The target is a c-type cytochrome from Hyphomicrobiales: MLAISTTAHAAGNAKNGRQKALQCQTCHGLDGLSKLPEAPHIAGQPEPYLIKSMTDFKNGTRQNDMMTFVAKELSDQDIADLAAYYASIELSVTVPKR

The starting design is an 82-residue minibinder: GEERHKNQVSPELLEELENMSDAELKEFLEGLEFTTKSGRTVNSPGLIDSKGRIRIHAEPPPVISPADIKYVRRQIRKARAQ

Backbone model:
Amino acid sequence: MLAISTTAHAAGNAKNGRQKALQCQTCHGLDGLSKLPEAPHIAGQPEPYLIKSMTDFKNGTRQNDMMTFVAKELSDQDIADLAAYYASIELSVTVPKR
Amino acid sequence: GEERHKNQVSPELLEELENMSDAELKEFLEGLEFTTKSGRTVNSPGLIDSKGRIRIHAEPPPVISPADIKYVRRQIRKARAQ
């Protein structure tokens, strides 16, 4: 018998976030590397930063014509899932050799 | 075997970064190249966190400000103390 409580909506689910990110990929890419000059790279950013950024767009504290519109349609769980997904993306970095 | 993708800066490089001038550190942080698992590559500024890991800089404008330099120096000190 599974008595599943769904009260963990504050925690993001990266697998669900990947599915939801299909709607974001035109601008930010599914890999989180931006395809547009005005869209930031969001791959591998700290999860709290991503949550705050999307929440700020949703409530109007941070404004951008497209992101404010998009964020208003996101639930708090959507934001959590998307943040978990994009934060989970691993990047390799090449540093300059001196 | 499964390759582990690390953005961890070595202790030796952390020491070099700590000894750089602000201008040298800014050029280092602005000269990074990031690659996804699928092989897609971008040039972008990065920041260093308190664990000594390099992360892509997301905030517009994509440049390293004087405040970013102050932040990164604090993080390098923290990373080296660990």

The site combines a short target strand, S92 to T94, with nearby loops and the helical residue Y49. Binder E33 and T35 pair with that strand through backbone hydrogen bonds, while binder F28, L32, F34 and I54 cover the hydrophobic stretch of target L91, V93, V95 and P96. Binder T36, R40 and V42 gather around target D31, L33 and H41, and binder R55 to E59 reach target G44, Q45, Y49 and R62.

Every structure and binding outcome here comes from computation, not from measurement. Mutated positions are always the binder's, and each variant is built on and compared with the current lead, initially the starting design.

## Variant 1: position 36

Changing T to I at position 36, in the binder's first strand, is predicted to leave binding about the same. Both side chains rest against target D31 and L33, so the threonine hydroxyl appears dispensable. The starting design remains the lead.

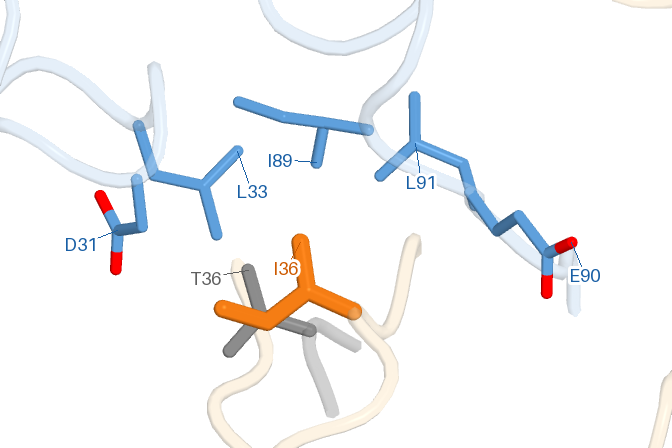
T to I at position 36 near target D31 and L33, with the old side chain gray, the new one orange and target residues blue. Dashes in these pictures mark polar contacts in a single prediction; a bond that most other predictions lack is treated as absent in the text.

## Variant 2: position 13

With L to I at position 13, in the first helix, predicted affinity hardly moves. Leucine only grazes target V95 and isoleucine makes no consistent contact, so there is little to lose. The mutation is not kept.

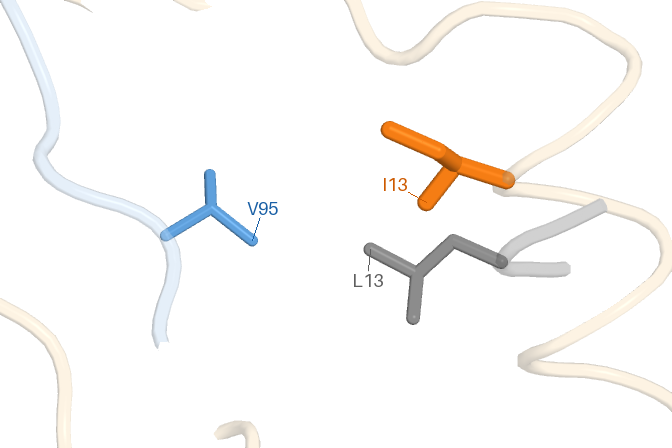
L to I at position 13, shown with target V95.

## Variant 3: position 40

R to W at position 40, in the second strand, is predicted to weaken binding. Arginine forms a salt bridge with target D31, lies against L33 and hydrogen-bonds to the backbone of L33 and S34. The tryptophan variant cannot be placed reliably on the target, perhaps because a bulky ring is a poor partner for these polar groups. It is dropped.

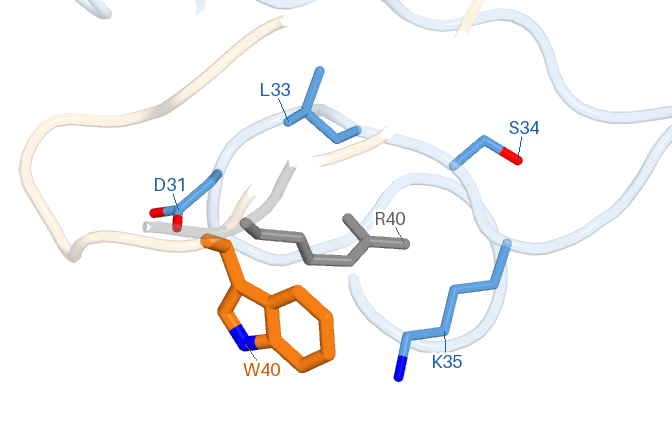
R to W at position 40, with target D31, L33, S34 and K35.

## Variant 4: position 7

Mutating N to Y at loop position 7 is computed to be neutral. Asparagine brushes target L91 and V93, whereas tyrosine leans on L91 and hydrogen-bonds to its backbone. The added contact brings no evident benefit, and the lead is unchanged.

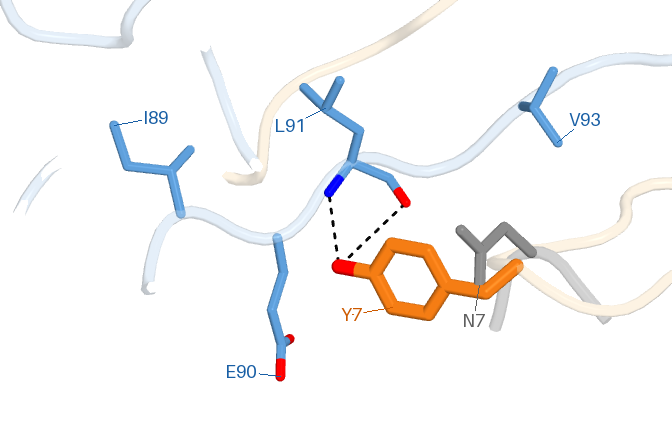
N to Y at position 7 beside target I89, E90, L91 and V93.

## Variant 5: position 7

N to L at the same position is also expected to have little effect on affinity. Leucine settles against target L91 and V93, binder E2 meets target T94, and binder H5 pairs with the V93 backbone. The contacts do not explain why this closer fit earns nothing, and N7 stays.

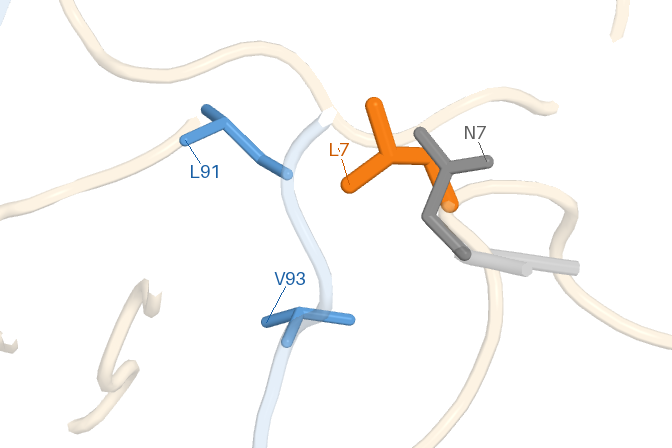
N to L at position 7, with target L91 and V93.

## Variant 6: position 40

R to N at position 40 is predicted to be harmless. Asparagine gives up arginine's contacts with target L33 and S34 but hydrogen-bonds to D31, while binder K37 gains a salt bridge with target E90. A neutral polar partner for D31 may be enough, although the new bridge could be compensating. The lead keeps R40.

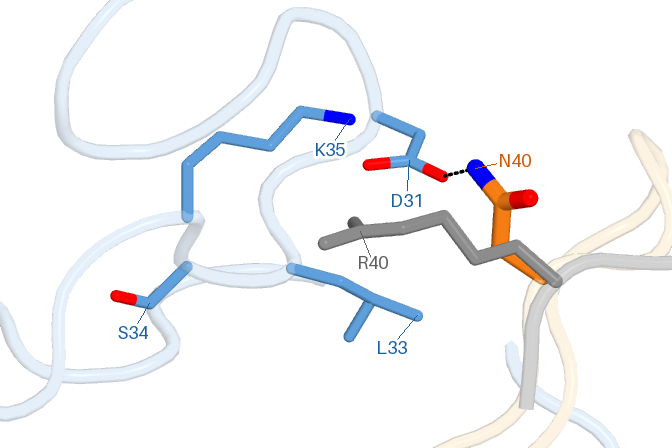
R to N at position 40, with target D31, L33, S34 and K35.

## Variant 7: position 40

Predicted affinity decreases with R to L at position 40. As with tryptophan, no trustworthy bound arrangement emerges. Leucine can neither form a salt bridge nor donate a side-chain hydrogen bond, so the series suggests that target D31 needs a polar neighbor. The mutation is discarded.

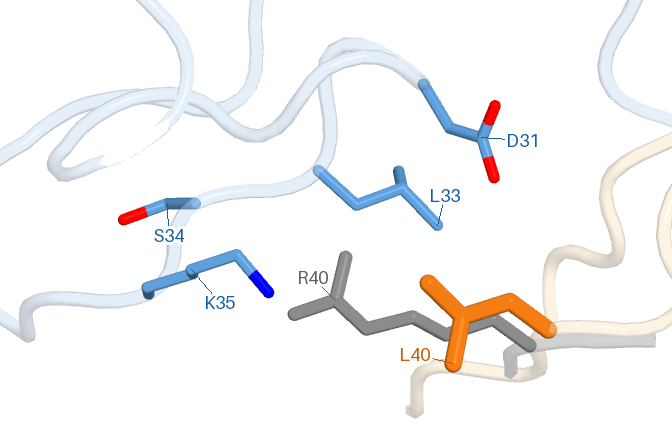
R to L at position 40, with target D31, L33, S34 and K35.

## Variant 8: position 28

F to Y at position 28, in the second helix, makes little difference to predicted binding. Phenylalanine covers target V95 and P96, and tyrosine retains only V95. Either ring seems adequate for this nonpolar patch, and F28 stays.

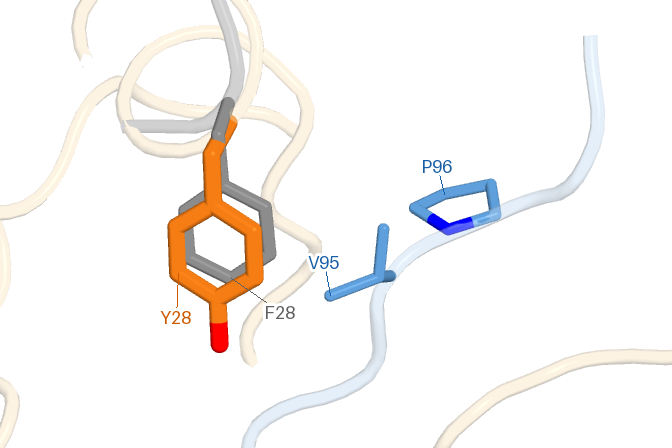
F to Y at position 28 near target V95 and P96.

## Variant 9: positions 36 and 62

Together, T to V at position 36 and P to Y at loop position 62 are predicted to strengthen binding. Valine keeps threonine's shape and its contacts with target D31 and L33, with a methyl replacing the hydroxyl. Where proline had no lasting contact, tyrosine lies against target P40, and binder R55 now touches target P46. Either mutation could help by burying more nonpolar surface, but their contributions cannot be separated. This variant becomes the current lead.

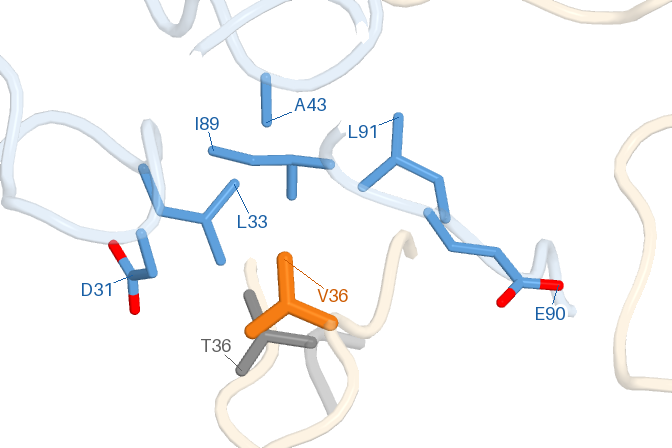
T to V at position 36, with target D31, L33, A43 and I89 to L91.

## Variant 10: position 36

V to I at position 36 is computed to be unfavorable. Isoleucine keeps the contacts with target D31 and L33 and also reaches I89, but binder R40 now sits near the like charge of target K35. The extra carbon may nudge its surroundings into a poorer fit. Isoleucine was neutral against threonine in the starting design, but here it falls short of valine, which is retained.

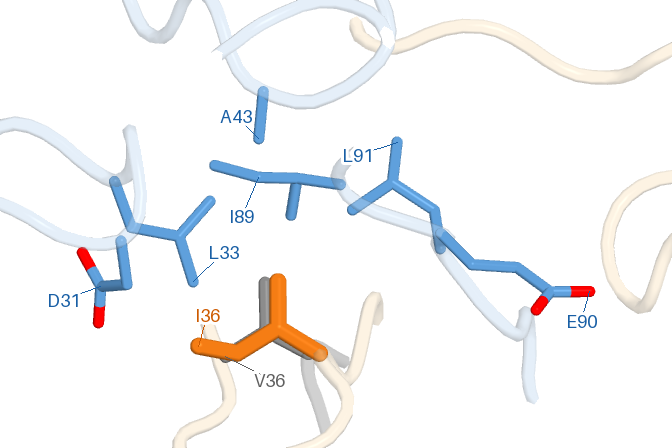
V to I at position 36, with target D31, L33, A43 and I89 to L91.

## Variant 11: position 59

E to F at loop position 59 is expected to reduce affinity sharply. Glutamate lies along target Y49, hydrogen-bonds to it and forms a salt bridge with target R62. Phenylalanine touches Y49 and Q45 but makes neither polar interaction.

The interface also shifts. Binder L32, R55 and I56 lose their links to target V95, P46 and Q45, respectively, while binder N7 gains a hold on target V93 and binder A58 on H41. The rigid ring may be displacing its neighbors, and the variant is set aside.

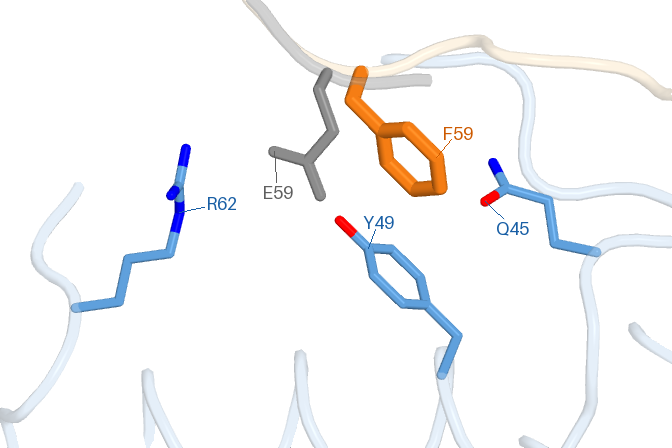
E to F at position 59 among target Q45, Y49 and R62.

## Variant 12: position 36

V to A at position 36 is predicted to be harmful. Alanine still touches target D31 and L33, and binder S38 gains a hydrogen bond to D31, but binder E59 loses its polar bonds to target Y49 and R62. A smaller side chain may seat the binder less well. Valine appears to be the best-fitting size and stays.

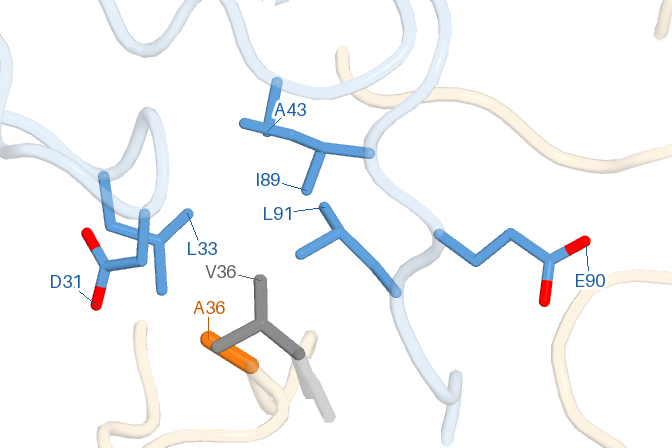
V to A at position 36, with target D31, L33, A43 and I89 to L91.

## Variant 13: positions 33 and 42

Combining E to W at position 33 with V to Y at position 42, in the first and second strands, is predicted to weaken binding greatly. In the current lead, binder E33 pairs with the backbone of target T94, and binder V42 nestles against target L33 and H41. The variant has no dependable placement, so its contacts cannot be read. Crowding by either large ring is plausible, and neither mutation is kept.

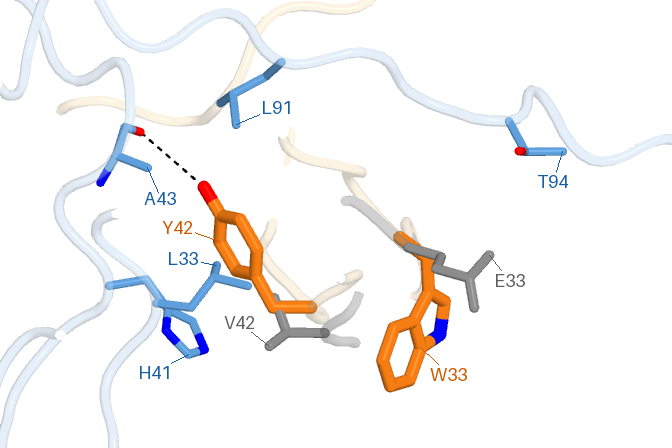
E to W at position 33 and V to Y at position 42, with target L33, H41, A43, L91 and T94.

## Variant 14: position 59

E to K at position 59 leaves predicted affinity roughly unchanged. Lysine stays against target Y49 without the hydrogen bond or the salt bridge to target R62, and binder F28 and L32 slip off target P96 and V95. Since charge reversal is tolerated, the lost bridge alone is unlikely to explain the phenylalanine result. A flexible, hydrophilic side chain may matter more. E59 remains in the lead.

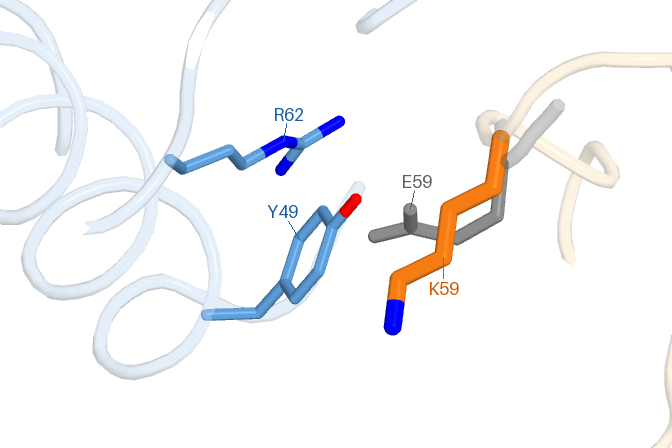
E to K at position 59, with target Y49 and R62.

## Variant 15: position 56

Predicted affinity increases with I to P at position 56, in the fourth strand. Proline preserves the contacts with target H41 and L91 and the backbone hydrogen bond to Q45. Binder R55 takes over from A58 in touching Q45, and binder Y62 gains a hydrogen bond to the backbone of target E38. The ring may hold this segment in a shape that suits the site. This variant is the new lead.

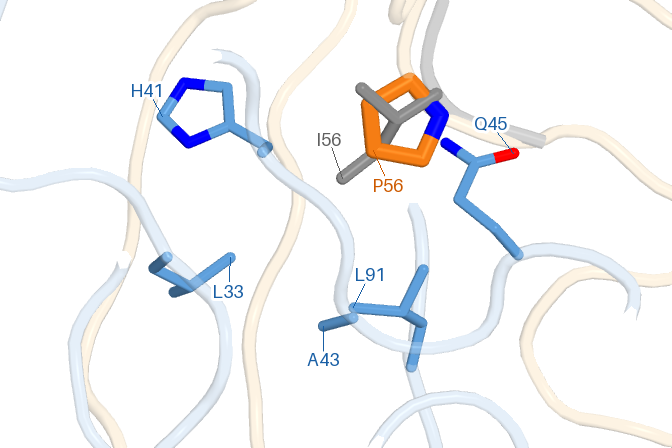
I to P at position 56, with target L33, H41, A43, Q45 and L91.

## Variant 16: position 4

R to L at loop position 4 is expected to enhance affinity. Arginine had no stable contact, whereas leucine lies across target V93 and V95 and pairs with the V93 backbone. Binder E2 joins in, resting on target V95, pairing with its backbone and forming a salt bridge with R98, although binder L32 leaves V93. Leucine probably anchors the binder's N-terminus on the two valines, and the mutation is carried forward.

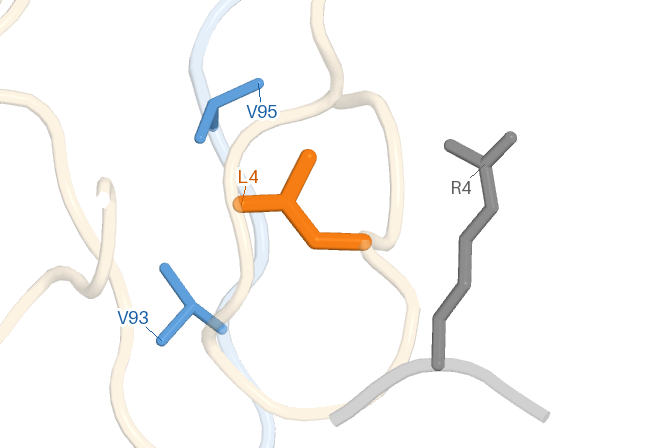
R to L at position 4 beside target V93 and V95, with the old binder superposed on the new pose.

## The final design

The best design overall carries L4, V36, P56 and Y62. It is predicted to bind far more strongly than the start, with a confidently modelled interface.

Its sequence is: GEELHKNQVSPELLEELENMSDAELKEFLEGLEFTVKSGRTVNSPGLIDSKGRIRPHAEPPYVISPADIKYVRRQIRKARAQ

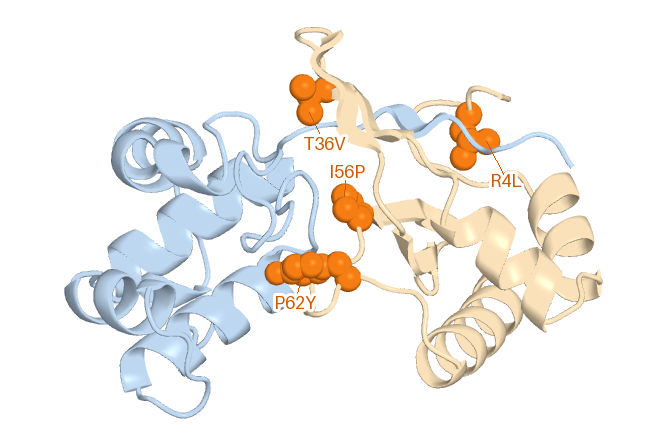
The final complex, with the target pale blue, the binder pale orange and side chains that differ from the start as orange spheres.

## What this target wants

The predictions favor backbone pairing along target S92 to V95, supplied by binder positions 2, 4, 6, 33 and 35. Hydrophobic side chains at 4, 28, 32, 34 and 54 cover the target's L91 to P96 stretch, with leucine preferred to arginine at 4. Binder E2 and E16 meet the charge of target R98, and binder K6 that of E90.

Around target D31 and L33, the models favor valine at 36 and a polar side chain, arginine or asparagine, at 40. Proline suits position 56, beside target H41 and L91, and a flexible charged residue suits 59, along target Y49. Tyrosine at 62 reaches target E38 and P40, though its own contribution is untested.

The predictions argue against leucine or tryptophan at 40, alanine or isoleucine in place of V36, phenylalanine at 59, and large aromatics at 33 and 42 together. Extra contacts alone, as at position 7, do not ensure a predicted gain.